The target is a bacterial GCN5-related N-acetyltransferase, possibly just one domain of the full protein. The nanobody was modelled against a helical face and the neighbouring N-terminal stretch. Every structure and effect on binding here is a computed estimate, and none was measured.

Target sequence: MIPDLTYRLATEADLPAIIAMLADDPLGAQRERLETPLPDCYLRAFDRIKNDPNQELTVVELNGAIAGTFHLTFLPYLTHQGGLRAQIEAVRVSAAHRGKGLGTQMFNYAIERATEKGCYVLQLTTDKQRPRAIQFYESLGFKATHEGMKRKLTS

Starting nanobody: QVQLVESGGGPVEAGGSLRLSCAASGRTDGILQYAWFRQAPGKEREFLSVLRWALRRTSIADSVKGRFTMSRDPAKITVYLQMNGLKPEDTAVYYCAASSIIISPGLRYYLEDADWGQGTQVTVSS

Modelled complex:
Amino acid sequence: MIPDLTYRLATEADLPAIIAMLADDPLGAQRERLETPLPDCYLRAFDRIKNDPNQELTVVELNGAIAGTFHLTFLPYLTHQGGLRAQIEAVRVSAAHRGKGLGTQMFNYAIERATEKGCYVLQLTTDKQRPRAIQFYESLGFKATHEGMKRKLTS
Amino acid sequence: QVQLVESGGGPVEAGGSLRLSCAASGRTDGILQYAWFRQAPGKEREFLSVLRWALRRTSIADSVKGRFTMSRDPAKITVYLQMNGLKPEDTAVYYCAASSIIISPGLRYYLEDADWGQGTQVTVSS
Repeated sequence: MIPDLTYRLATEADLPAIIAMLADDPLGAQRERLETPLPDCYLRAFDRIKNDPNQELTVVELNGAIAGTFHLTFLPYLTHQGGLRAQIEAVRVSAAHRGKGLGTQMFNYAIERATEKGCYVLQLTTDKQRPRAIQFYESLGFKATHEGMKRKLTS
Repeated sequence: QVQLVESGGGPVEAGGSLRLSCAASGRTDGILQYAWFRQAPGKEREFLSVLRWALRRTSIADSVKGRFTMSRDPAKITVYLQMNGLKPEDTAVYYCAASSIIISPGLRYYLEDADWGQGTQVTVSS
């Protein structure tokens, strides 16, 4: 049985649940500040996301409960004859809903949403130290064709 | 692989209605779209409709818009084609397709990666 998920744009009220999911791993727990009330940095970031038509922060619901989240960014360029790219980031399934095929369905949604927007490609980056994640993305039709390069701009 | 079983075809009088079903089983979790096609004798396979499963969005070919609608039942992993106002020219074998690649009207790669059902015959008498 395929889980019957509902997808919607996040509201400010969703942020505590979203941040909780982002913090729900060893790296996330060290990086994120899951506090009550939420630090102002998240509210300012959300305001920027909400007001940008090229940013879609999505909440995934199952049976009326938040079960996951992901963030789509739409990237217009001149290259590829004015091609539009989509990038997916911050994909999380809540701990209570893992192992039920939600990841696949969330990516199915993201692929179709990017196609609907007129994107010619959906891209992501992943940690090279996560080989199971790479196998998962390949099963969805992603191909590792490029190297990711990062340079820190702050200490 | 996905297995697709169509049903609900048969004879019908002009002006009548039929509802076709396509039940999917197997590895359905990777399927992005389900589609209905038809093929009349001596003609190429014609696109009728597509359902984008995750978006819950359908598109209907202009030739049947207003008469045909497509829907789904997620609990049964089944898609339907409701056909109203049937005409003798609707006589054809109707096929269900499932694809992990985006299906477009008139698309040439539906023969590459789509899974197809065996088809169900619809015969519309005058």

Numbering runs sequentially along each chain, with no antibody scheme. All edits were to the nanobody, and the starting sequence served as the first lead.

The first design changed leucine 32 to arginine and leucine 55 to methionine. Judged against the current lead, its predicted hold was far looser. Leu32 in CDR1 had packed on the target's Asn108 and Glu112, and Leu55 in CDR2 on the target's Tyr109, Glu112 and Glu116. The variant had no reliable pose, so I could only suspect that losing one or both leucine shapes spoiled the fit.

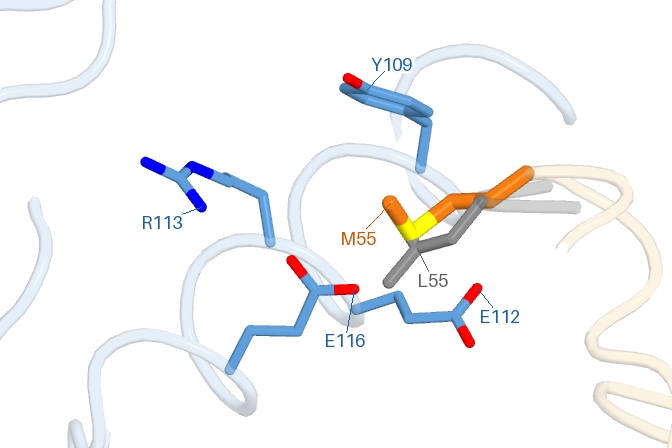
Leucine 55 to methionine near Tyr109, Glu112, Arg113 and Glu116, with the old side chain gray, the new one orange and target residues blue. These views use one predicted model apiece and draw its polar contacts as dashes; the description keeps to bonds found in a majority of the models.

Changing glutamine 33 to alanine, serine 99 to glycine and serine 100 to glutamate was predicted to hinder binding badly. Alanine could not supply the hydrogen bond from Gln33 to the target's Glu112, while neither CDR3 serine had made steady contact. No dependable complex emerged to separate their effects.

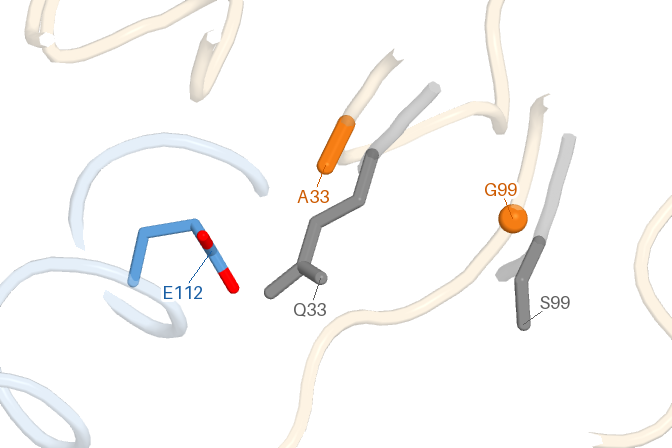
Glutamine 33 to alanine and serine 99 to glycine, with the target's Glu112.

The predicted effect of aspartate 29 to threonine with leucine 32 to phenylalanine was much weaker binding. Asp29 in CDR1 had made backbone hydrogen bonding contacts with the target's Gln105 and Asn108. Branched threonine might have shifted that backbone, or the phenyl ring might have fitted poorly, but the placement was too uncertain to tell.

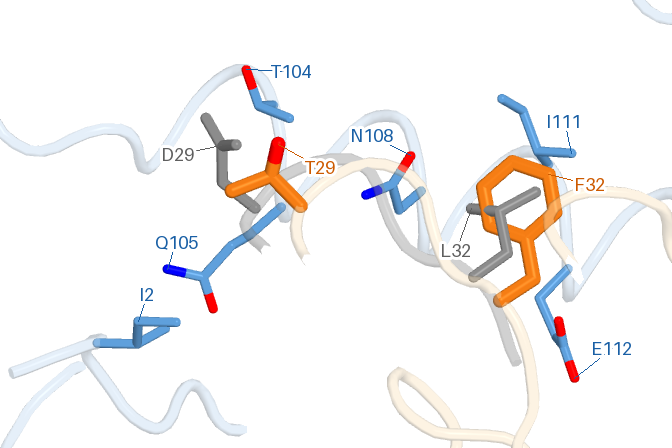
Aspartate 29 to threonine and leucine 32 to phenylalanine near the target's Gln105, Asn108 and Glu112.

Glutamine 33 to alanine, paired with serine 104 to glycine, was a large predicted setback. This again removed the glutamine that bonded to the target's Glu112, and the binding position became unclear. The nanobody's Ser104 had no steady contact, though glycine could have loosened CDR3.

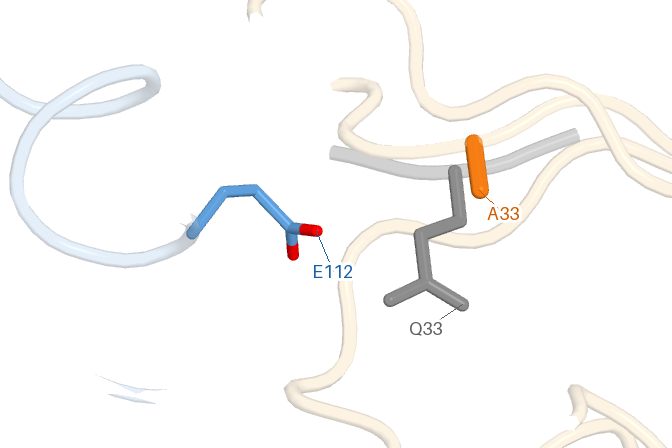
Glutamine 33 to alanine beside the target's Glu112.

Against the current lead, leucine 32 to arginine with glutamine 33 to lysine lost on predicted binding by a wide margin. Positive charges near the target's Glu112 looked sensible on paper, but they replaced a packing contact and a hydrogen bond, and no convincing pose resulted. Nearby opposite charge was apparently not enough.

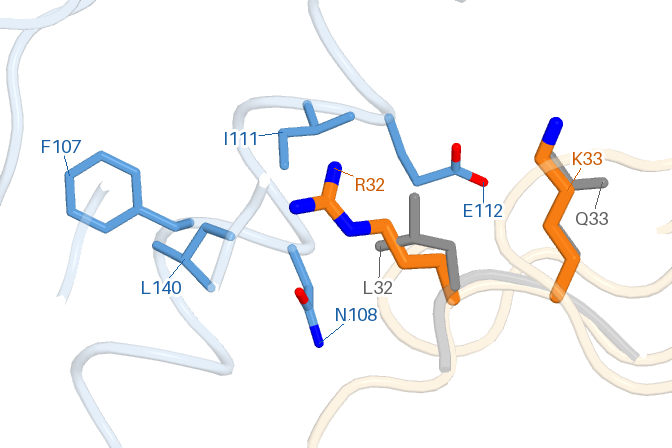
Leucine 32 to arginine and glutamine 33 to lysine, laid onto the earlier pose near the target's Asn108, Ile111 and Glu112.

Next came arginine 52 to lysine, arginine 57 to leucine and isoleucine 102 to valine, and predicted binding was weaker than the current lead's. In CDR2, Lys52 still lay against the target's Glu112 but lost the salt bridge. Leu57 only grazed the target's Glu116, where arginine had formed another bridge. Val102 in CDR3 kept its contact with the target's Thr115, so lost charge pairing seemed the likelier cause.

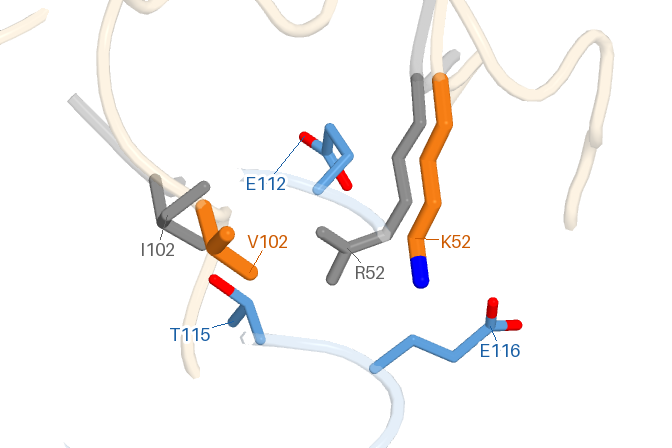
Arginine 52 to lysine and isoleucine 102 to valine, with the target's Glu112, Thr115 and Glu116.

With arginine 56 to lysine, isoleucine 103 to arginine and arginine 108 to valine, the modelled hold was firmer than the current lead's. Lys56 in CDR2 preserved both the salt bridge to the target's Asp4 and the hydrogen bond to its Leu5 backbone. Neither CDR3 position made steady contact before or after.

Elsewhere, the backbones of the nanobody's Ala54 and Leu55 gained hydrogen bonds to the target's Glu112, while Arg52 lost its bridge to it. Better seating of CDR2 may have explained the gain, though no single edit could take credit. All three edits were carried forward in the new lead.

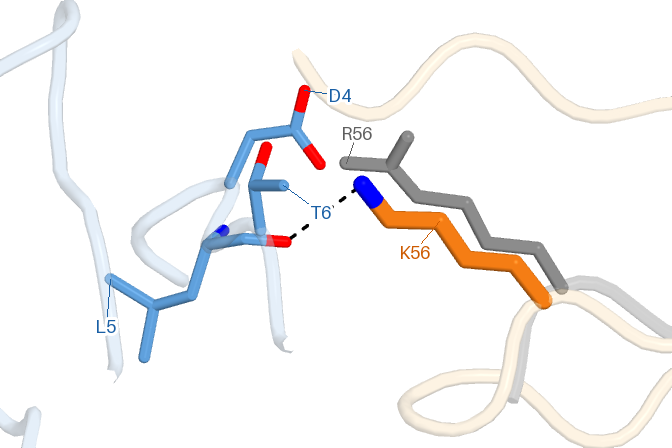
Arginine 56 to lysine beside the target's Asp4, Leu5 and Thr6.

Leucine 32 to asparagine with glutamate 112 to aspartate was expected to hinder binding severely. The nanobody's own Glu112, in CDR3, had no steady contact, whereas Leu32 had been resting on the target's Asn108, Ile111 and Glu112. I suspected the loss of that nonpolar surface, but there was no trustworthy pose to check.

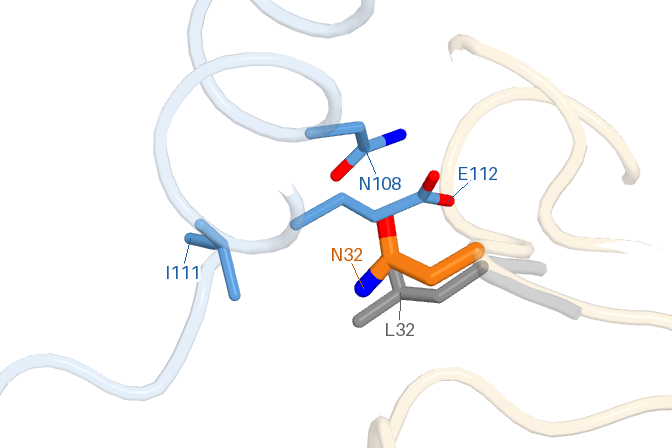
Leucine 32 to asparagine near the target's Asn108, Ile111 and Glu112.

The computed result of lysine 56 to glycine with isoleucine 102 to valine was far weaker binding, and the complex could not be placed with confidence. Glycine removed the charge that paired with the target's Asp4, and valine trimmed a side chain lying on the target's Glu112 and Thr115. Valine had appeared in a well-defined complex earlier, which pointed tentatively to the glycine.

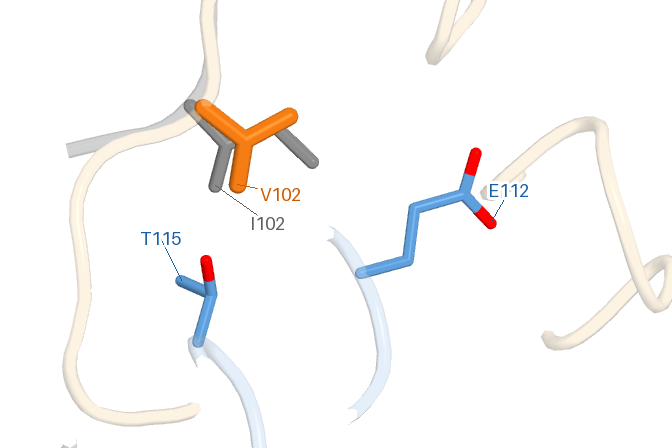
Isoleucine 102 to valine, laid onto the earlier pose beside the target's Glu112 and Thr115.

Leucine 55 to proline, lysine 56 to arginine and isoleucine 102 to leucine together made a major predicted setback, with no settled pose. Leu55 had covered the target's Tyr109, Glu112, Arg113 and Glu116, and its backbone had bonded to that Glu112. Proline lacks a backbone NH to donate, making it my main suspect. Arg56 merely restored the starting residue, although the altered branching at 102 could also have contributed.

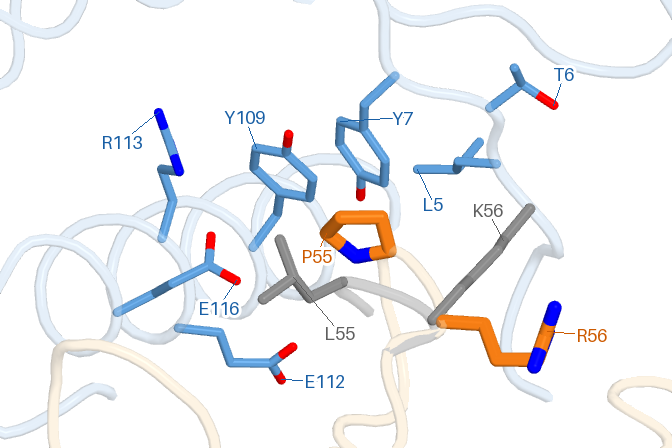
Leucine 55 to proline and lysine 56 to arginine, laid onto the earlier pose near the target's Leu5, Tyr109, Glu112 and Glu116.

A design combining glycine 30 to leucine, leucine 32 to asparagine and alanine 54 to serine lost to the current lead on modelled binding. Gly30 in CDR1 had just brushed the target's Asn108, and leucine extended that light touch to Thr104, Ser139 and Leu140. Asn32 hydrogen bonded to the target's Glu112 and Asn108 backbone but gave up the packing on Asn108 and Ile111. Ser54 kept alanine's contacts and added a hydrogen bond to the target's Glu112. The extra polar bonds apparently did not repay the lost packing.

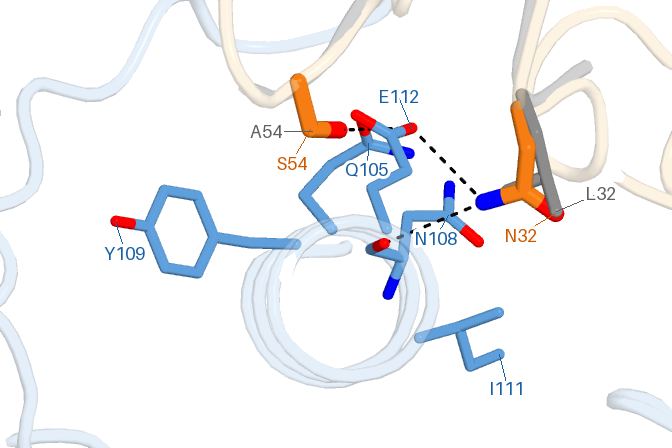
Alanine 54 to serine and leucine 32 to asparagine near the target's Asn108, Tyr109, Ile111 and Glu112.

Aspartate 29 to phenylalanine with isoleucine 102 to leucine came out far weaker than the current lead in predicted binding. One edit put a bulky ring where the backbone met the target's Gln105 and Asn108, and the other reshaped the contact with its Glu112 and Thr115. Without a credible pose, either could have been responsible.

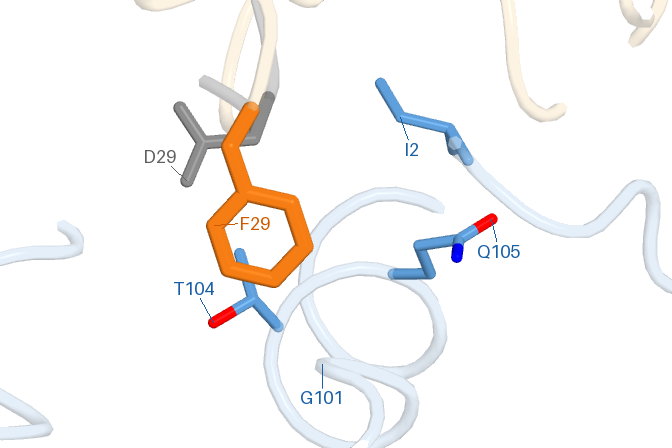
Aspartate 29 to phenylalanine near the target's Ile2, Thr104 and Gln105.

With only leucine 32 to asparagine and alanine 54 to serine, the computed hold was much looser than the current lead's. Both new side chains hydrogen bonded to the target's Glu112, but neither packed on its Asn108. The nanobody also lost contacts from Asp29 to the target's Gln105, Arg52 to Glu112 and Ile77 to Ile2. The same pair had fared less badly with Leu30 present, suggesting that this leucine helped despite its light contact.

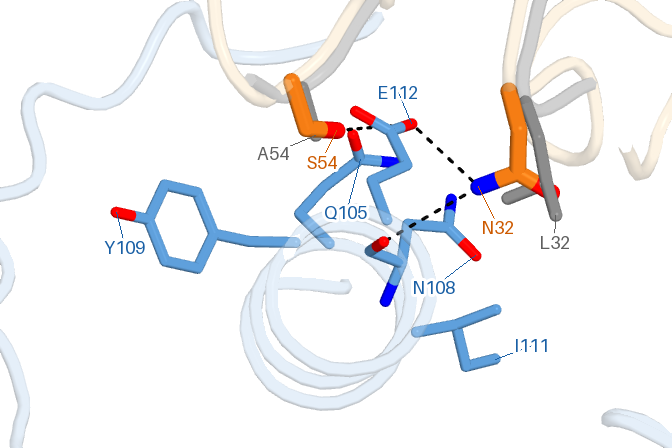
Alanine 54 to serine and leucine 32 to asparagine, with the target's Gln105, Asn108, Tyr109 and Glu112.

Glycine 30 to leucine with alanine 54 to serine was predicted to help binding. Leu30 again skimmed the target's Thr104, Asn108, Ser139 and Leu140. Ser54 stopped packing on the target's Asn108 but stayed on Tyr109 and bonded to Glu112 through both backbone and side chain. The nanobody's Pro105 reached the target's Gly118, while Arg52 came off its Glu112.

Both edits went into the new lead. This design differed from the earlier three-edit version only in keeping Leu32, which isolated asparagine there as a predicted liability.

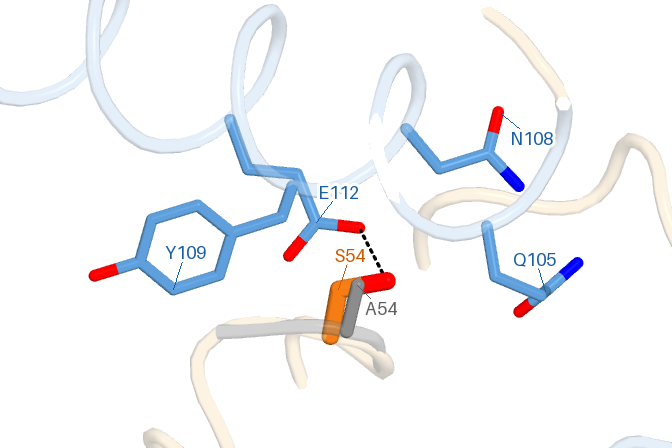
Alanine 54 to serine near the target's Gln105, Asn108, Tyr109 and Glu112.

Leucine 32 to asparagine with glutamine 33 to alanine gave much weaker predicted binding. Asn32 still touched the target's Asn108 and Glu112, and position 33 had no steady contact before or after, so local contacts explained little. In CDR2, however, Ser54 and Leu55 lost their backbone bonds to the target's Glu112, and Leu55 left its Glu116. Arg52 regained its salt bridge, apparently without compensating.

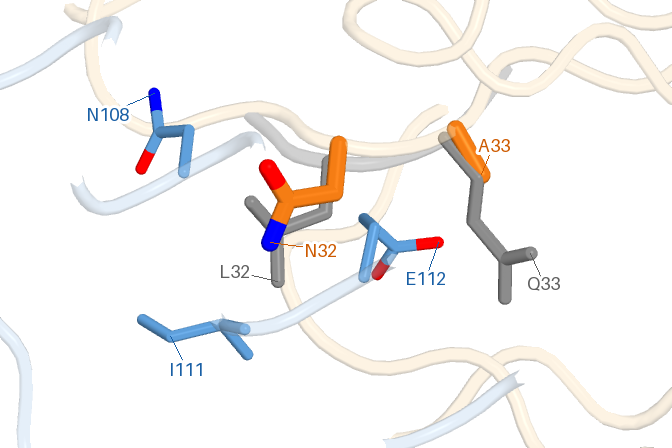
Leucine 32 to asparagine and glutamine 33 to alanine near the target's Asn108, Ile111 and Glu112.

The best design overall therefore carried glycine 30 to leucine, alanine 54 to serine, arginine 56 to lysine, isoleucine 103 to arginine and arginine 108 to valine. It was predicted to bind far better than the starting nanobody, with moderate confidence in the modelled interface.

Final nanobody: QVQLVESGGGPVEAGGSLRLSCAASGRTDLILQYAWFRQAPGKEREFLSVLRWSLKRTSIADSVKGRFTMSRDPAKITVYLQMNGLKPEDTAVYYCAASSIIRSPGLVYYLEDADWGQGTQVTVSS

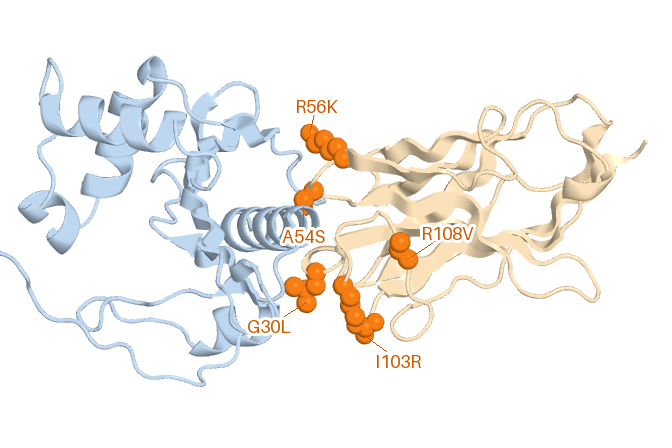
The whole final complex, with the target pale blue, the nanobody pale orange and side chains that differ from the start as orange spheres.

For this target, the predictions favored nonpolar packing around a hydrogen-bonded Glu112. That meant leucine at nanobody position 32 against the target's Asn108 and Glu112, and leucine at 55 across its Tyr109, Glu112, Arg113 and Glu116. The backbone at 54 and 55 bonded to that glutamate, with a small side chain at 54 and leucine at 30 in support.

Around this centre, the favored designs paired the nanobody's Lys56 and framework Arg72 with the target's Asp4, and Arg57 with its Glu116. They also kept the nanobody's Asp29 near the target's Gln105 and Asn108, Ile102 on its Ile111, Glu112 and Thr115, and framework Pro74 and Ile77 against its N-terminus.

The clearest thing to avoid was asparagine at nanobody position 32. Other replacements there, changes at 29, 33, 55 or 102, and removal of the positive charge at 56 or 57 also accompanied weaker predicted binding, though always alongside other edits.